# A nanobody against a DUF1292 domain-containing protein from Paenibacillus

Target sequence: MMKYGAEHEEHQFDLKFREAEERGQWRDLYLDLTFKAGQAQPEDLEDPSVLVICNQHGDIVQIVLHDGGCDCEFQFTPMEKAQIEDFVAKHVSV

Starting nanobody, numbered sequentially along the chain: QVQLVESGGGLVQPGRSLRLSCAASGYDLSRNESAWYRQAPGKQRELVASILGTGFILYADSVKGRFTISRDNGKNTVYLQMNSLKPEDTAVYYCNVGRLKYWGQGTQVTVSS

Structure prediction before any mutation:
Amino acid sequence: MMKYGAEHEEHQFDLKFREAEERGQWRDLYLDLTFKAGQAQPEDLEDPSVLVICNQHGDIVQIVLHDGGCDCEFQFTPMEKAQIEDFVAKHVSV
Amino acid sequence: QVQLVESGGGLVQPGRSLRLSCAASGYDLSRNESAWYRQAPGKQRELVASILGTGFILYADSVKGRFTISRDNGKNTVYLQMNSLKPEDTAVYYCNVGRLKYWGQGTQVTVSS
Repeated sequence: MMKYGAEHEEHQFDLKFREAEERGQWRDLYLDLTFKAGQAQPEDLEDPSVLVICNQHGDIVQIVLHDGGCDCEFQFTPMEKAQIEDFVAKHVSV
Repeated sequence: QVQLVESGGGLVQPGRSLRLSCAASGYDLSRNESAWYRQAPGKQRELVASILGTGFILYADSVKGRFTISRDNGKNTVYLQMNSLKPEDTAVYYCNVGRLKYWGQGTQVTVSS
């Protein structure tokens, strides 16, 4: 995970599909996120989860890290986004 | 206590512009998604534009290129600049923060000749 103006380590996650919500032409996927064993969760990240925003064709247009259900100052790295994209492709349907 | 105060709606002719404002108190817009929705009579409420805490912006296809969402963190206010208005843009426009949790009362925009 990256925080603005700092370098942070790459993390491995366990992801679980929670729910989907339609917002007009967009679909929001909510995923539960836990860090894999041996991974250190950042101290100032208390209740992490994932919002994946898709268009009507199922293409992912944004991946957002949430803390307590709100946007936060942490961002996923490209490799971490790839984990989430792979999970969505393999495990999430309608 | 979260309060959202919307302003800037009105009656305008097609092709004209309006700017909507949503001033928030009790909620920090700089770290959270802010959005504008609209609902026309007989239709479902639809997302018009959103700006994430990260600054990433979404637009509905029907407004892309004509509408601009922005945020002034110093005023804790989100805006919707609406250019080249069409009759199809007629709706009640709602400010939303907290991912569908907190809503303004709505402001009417009517585009009619």

All structures and binding effects described here are computed, and none has been measured.

## The binder's CDR2 and CDR3

The first trial introduces T54H/F56Y, and predicted affinity falls. Neither the starting binder nor this variant docks reliably, so no contact explains the decline.

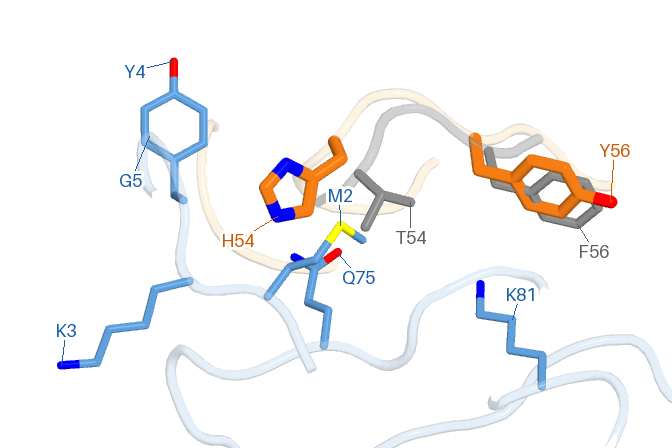
T54H/F56Y near target Tyr4 and Gln75, with the old binder laid onto the new pose; old side chains are gray, new ones orange and target residues blue. Dashes in these pictures mark polar contacts in a single prediction; a bond that most other predictions lack is treated as absent in the text.

The computed verdict on F56S/Y59F is reduced binding. Placement on the target remains uncertain, leaving the roles of these CDR2 swaps unknown.

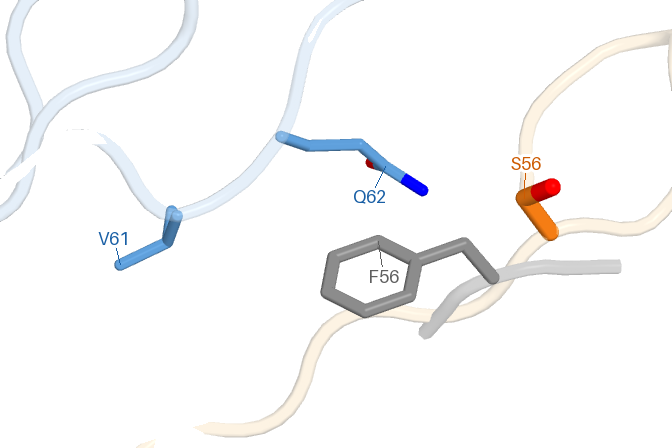
F56S with target Val61 and Gln62.

Against the starting design, Y59F/R99H is computed to improve binding, and both swaps are carried forward. A defined pose emerges, in which CDR3's His99 hydrogen-bonds to target Tyr30 and rests against target His66, while Phe59 only grazes target Gln25 and Trp26. A compact polar ring plausibly suits these aromatic neighbors, though this trial cannot separate the swaps.

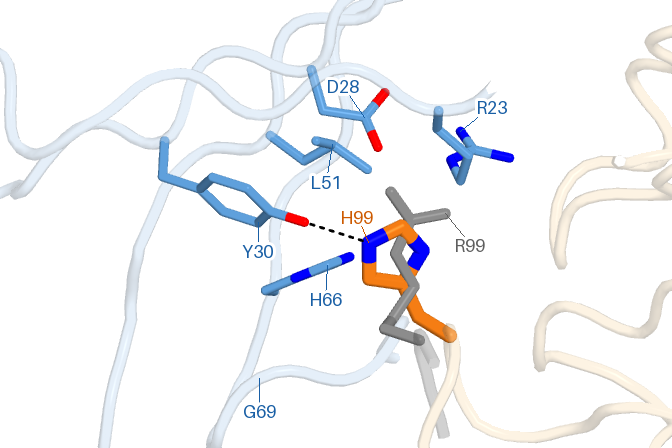
R99H with target Arg23, Tyr30, Leu51 and His66.

## Contacts around target Arg23 and the Cys70–Glu73 loop

With R31Y/S50I, the binder's predicted hold tightens greatly, making this the best design so far. In CDR1, Tyr31 retains the arginine's contact with target Tyr4 and adds Glu73. In CDR2, Ile50 brushes target Arg23, where serine had no lasting contact. Binder Glu33 also gains a salt bridge to Arg23, binder Leu47 settles against that arginine, and binder Leu52 meets target Ile53. The pair seems to seat the wider interface more closely.

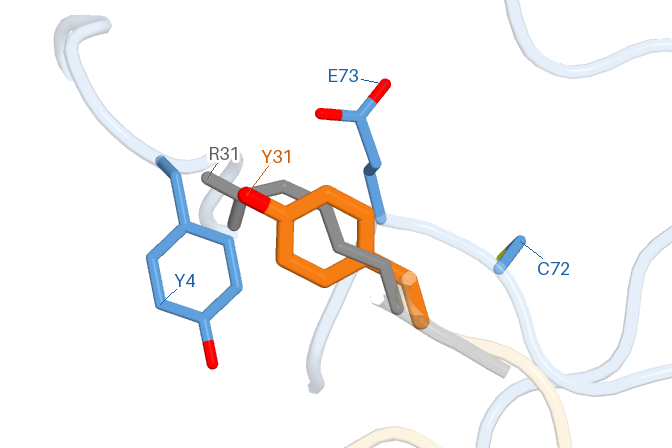
R31Y with target Tyr4, Cys72 and Glu73.

For the binder carrying N32I/F56S, modelled association is strongly disfavored relative to the best design so far. Ile32 leans on target Asp71, where asparagine only skimmed Cys70 and Asp71, and binder Glu33 gains a backbone hydrogen bond to Asp71. Ser56, however, gives up the phenyl ring's packing against target Val61 and Gln62, keeping just a faint touch on Gln62. That lost surface is a plausible cost, but either swap could contribute.

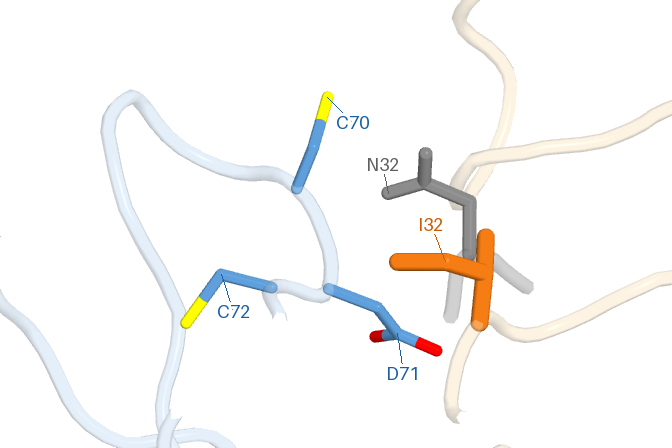
N32I with target Cys70, Asp71 and Cys72.

The I50V variant is dropped, as it is predicted to bind far worse. Valine, one carbon shorter, loses isoleucine's light contact with target Arg23, although binder Glu33 gains the backbone bond to target Asp71 and binder Lys101 reaches target Cys70. These contacts hardly explain so large a penalty; Ile50 may help support the residues around Arg23.

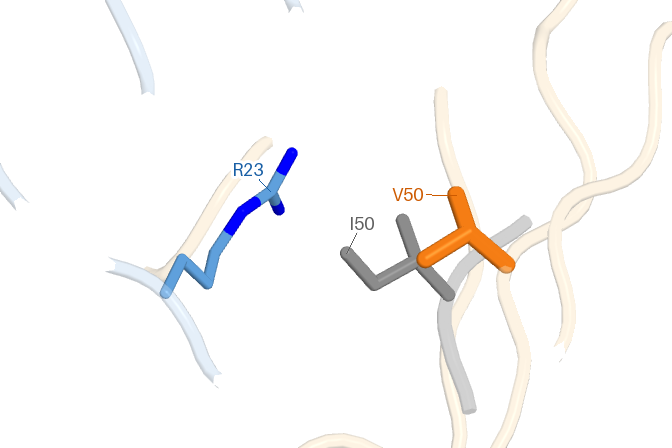
I50V with target Arg23.

Once Y31M/G98F is in the sequence, predicted affinity is much lower. The model can no longer place the binder with confidence. Methionine removes the ring that lay against target Tyr4 and Glu73, while phenylalanine adds bulk where CDR3's Gly98 passed close to target Gly69 and Cys70. Lost packing and crowding are both possible causes.

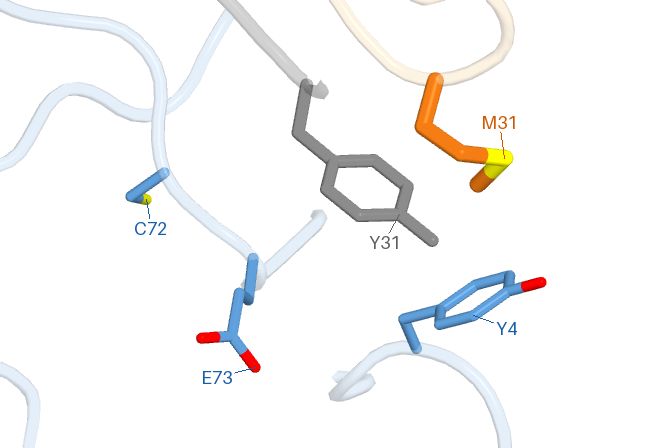
Y31M with target Tyr4, Cys72 and Glu73.

The modelled verdict on E33L/F56S is sharply reduced binding. No reliable pose remains. Leucine removes a negative charge near target Asp71, but it also forfeits Glu33's salt bridge to target Arg23. Since serine simultaneously removes the ring against target Val61 and Gln62, the salt bridge's own worth is unresolved.

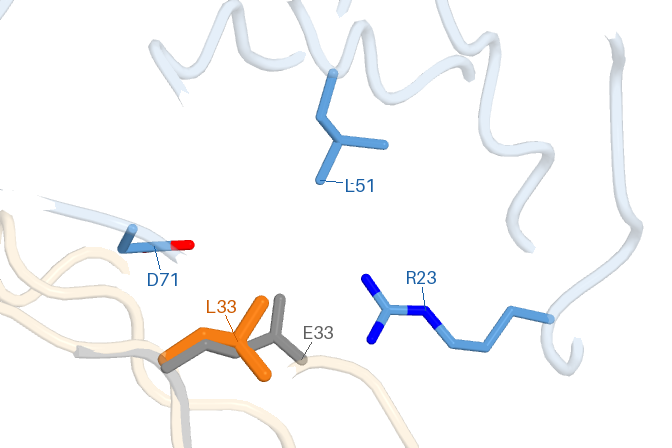
E33L with target Arg23, Leu51 and Asp71, the variant laid onto the earlier design's pose.

## The target's strands and their margins

Compared with the best design so far, L58Y is computed to be strongly negative for binding. CDR2's Leu58 nestles against target Trp26 and Ile53, whereas the tyrosine variant has no dependable docking position. This hydrophobic patch probably accommodates a branched aliphatic side chain more readily than a long ring with a polar tip.

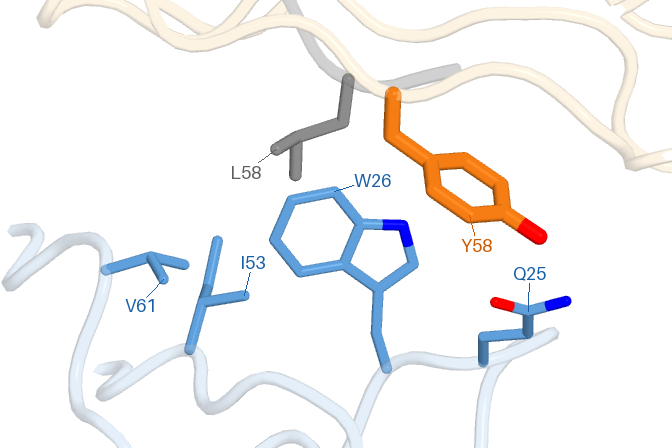
L58Y with target Gln25, Trp26, Ile53 and Val61.

With L100Q, the modelled hold on the target loosens considerably. CDR3's Leu100 only lightly touches target Arg23 and Tyr30; glutamine presses more closely on Arg23, and binder Leu47 gains contact with target Trp26. The added contacts do not account for the loss, though partly burying an amide without a hydrogen-bond partner could be costly.

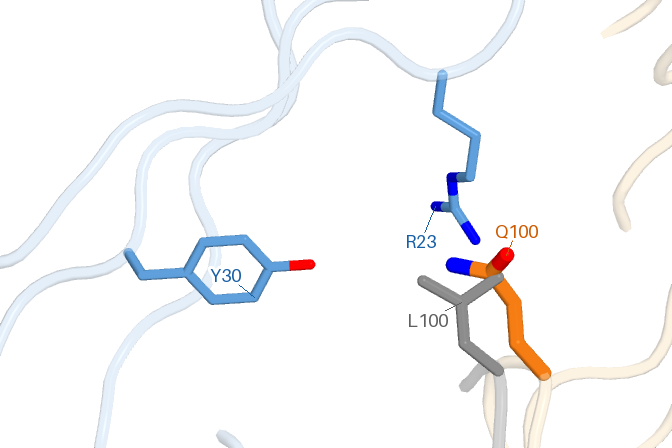
L100Q with target Arg23 and Tyr30.

For the binder carrying H99R, predicted association is far less favorable. In the best design so far, His99 hydrogen-bonds to target Arg23 and Tyr30 and fits against Tyr30, Leu51 and His66. Restoring arginine leaves the pose undetermined, perhaps because a long, positive side chain sits poorly beside Arg23. This isolated reversal supports a role for histidine in the earlier Y59F/R99H gain.

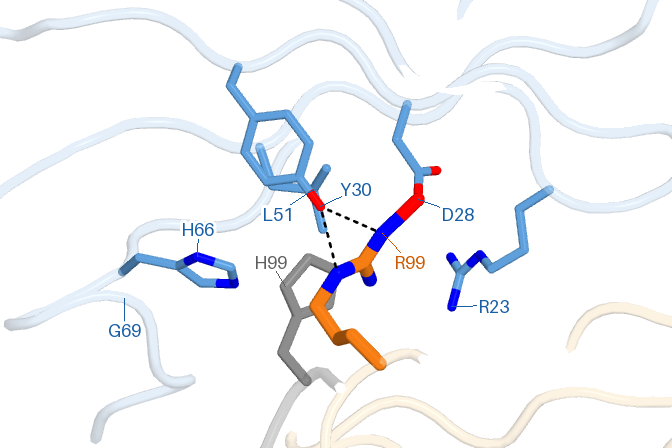
H99R with target Arg23, Tyr30, Leu51 and His66.

The T54L variant is set aside, with much weaker computed binding. Leucine touches target Gln75 just as threonine does. Elsewhere, framework Asp61 of the binder loses a hydrogen bond to target Gln25, and binder Leu47 gains contact with target Trp26. The local contact offers no explanation, but the distant changes suggest that the larger residue subtly reseats the binder.

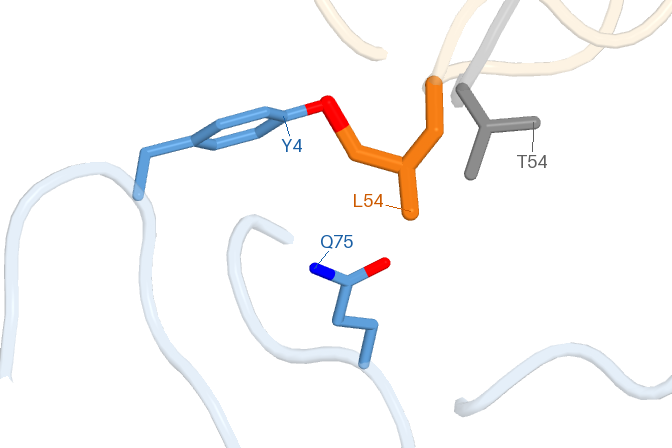
T54L with target Tyr4 and Gln75.

Once E33R/H99R is introduced, expected affinity drops steeply. The binder adopts a different pose. Arg33 forms a salt bridge with target Glu19 and a hydrogen bond to the backbone of Ala20, while Arg99 pairs with target Glu21 and still hydrogen-bonds to Tyr30. Both swaps replace partners of target Arg23 with its own charge, which may drive the move toward acidic residues. The new salt bridges apparently do not compensate.

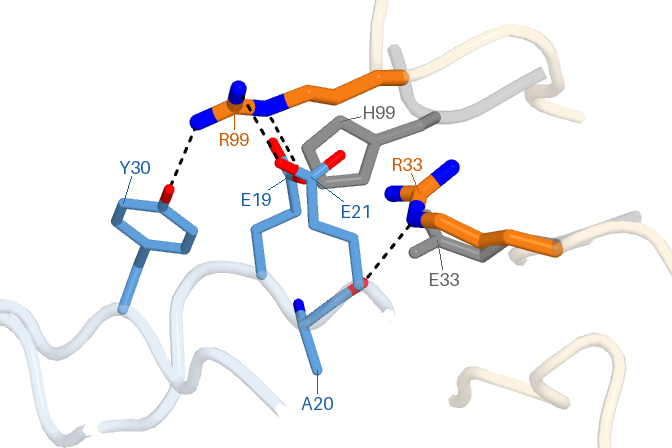
E33R/H99R with target Glu19, Ala20, Glu21 and Tyr30, the old binder laid onto the new pose.

## Where the three CDRs meet the target

The predicted verdict on Y31W/G53L is greatly reduced binding. The pose shifts, with Trp31 lying along target Asp71, Cys72 and Glu73 and leaving Tyr4. Leu53 merely skims target Gln62 and Gln75, without the backbone hydrogen bond that glycine made to Asp71. Binder Asn32 picks up target Gln62, Val64 and Asp71, but binder Phe56, Leu58 and Asp61 lose contacts with target Gln62, Ile53 and Gln25, respectively. Added bulk at either position may displace CDR2.

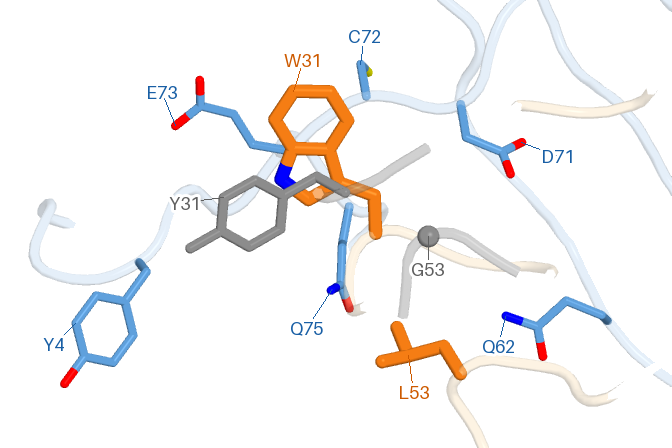
Y31W/G53L with target Tyr4, Gln62, Asp71 and Glu73.

Relative to the best design so far, I50K/L100M is computed to be far worse for binding. The variant finds no trustworthy pose. Both original residues border target Arg23, and Leu100 also brushes Tyr30. Lysine could repel the arginine, although methionine's different shape may matter too.

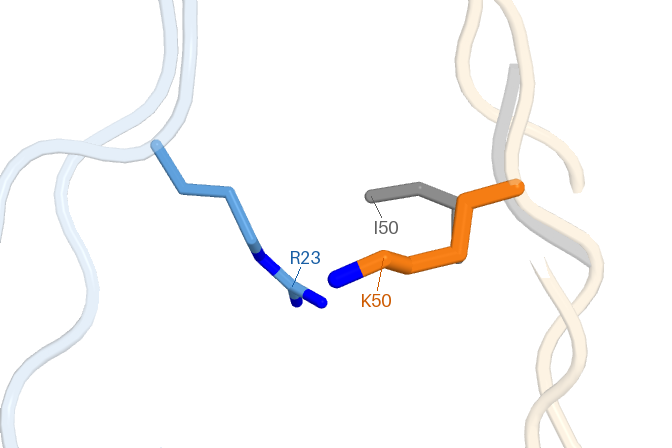
I50K with target Arg23, the variant laid onto the earlier design's pose.

With F56M, the predicted grip weakens substantially. Methionine preserves contact with target Gln62 but loses Val61. Hydrophobicity alone therefore seems insufficient here, and the broad, rigid phenyl ring is probably needed to span both residues.

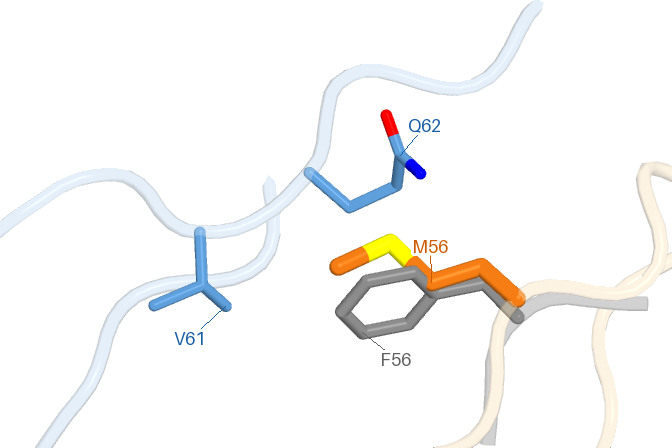
F56M with target Val61 and Gln62.

For the binder carrying H99Y, computed association is heavily disfavored. Tyrosine keeps the contacts with target Tyr30, Leu51 and His66, including the hydrogen bond to Tyr30, but lies against Arg23 without bonding to it. Binder Phe59 gains a backbone hydrogen bond to target Gln25. So similar a set of contacts only partly explains the loss, and the site may simply fit histidine's smaller ring better.

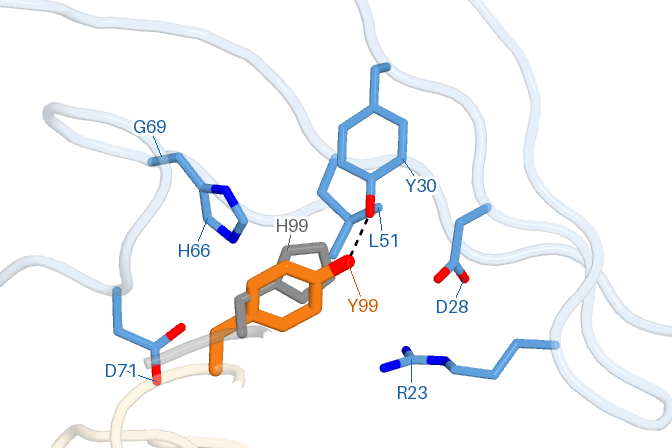
H99Y with target Arg23, Tyr30, Leu51 and His66.

The N32H variant is kept, as it is predicted to bind better. Where asparagine only grazed target Cys70 and Asp71, histidine sits firmly against Cys70. Binder His99 now reaches Cys70 too, and binder Glu33 gains a backbone hydrogen bond to Asp71. That bond also appeared in unsuccessful variants, so the closer fit around Cys70 is the likelier explanation.

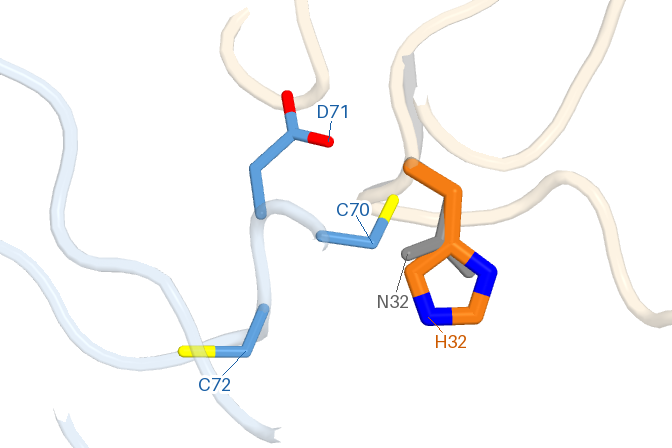
N32H with target Cys70, Asp71 and Cys72.

## The interface as a whole

The best design overall carries R31Y/N32H/S50I/Y59F/R99H. It has a confidently modelled interface and is predicted to bind far better than the starting nanobody.

Final sequence: QVQLVESGGGLVQPGRSLRLSCAASGYDLSYHESAWYRQAPGKQRELVAIILGTGFILFADSVKGRFTISRDNGKNTVYLQMNSLKPEDTAVYYCNVGHLKYWGQGTQVTVSS

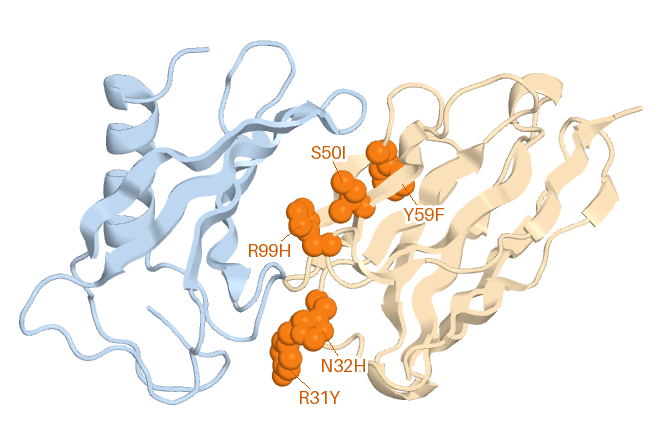
The final complex, with the target pale blue, the binder pale orange and side chains that differ from the start shown as orange spheres.

The predictions favor a binder that covers the target's strands while closely following its Cys70–Glu73 loop. Single swaps give the clearest support to binder His99 against target Tyr30, Leu51 and His66; Leu58 against Trp26 and Ile53; Phe56 across Val61 and Gln62; and His32 against Cys70. They also favor small, polar Thr54 beside target Gln75, and aliphatic Ile50 and Leu100, despite their sparse contacts.

Other features are supported by the modelled interface without having been tested singly. Binder Glu33 supplies a negative charge for target Arg23, and Tyr31 a ring against Glu73. The backbones of binder Glu33 and Gly53 bond to target Asp71, while binder Leu47, Leu52 and Asp61 engage target Arg23, Ile53 and Gln25, respectively.

The predictions disfavor positive charge near target Arg23, larger side chains at binder positions 54, 58 and 99, and loss of the ring at 56 or shortening at 50. Extra bulk at binder Gly53 or Gly98 is also suspect, though tested only in pairs. Additional contacts appear to help only when the existing fit is preserved.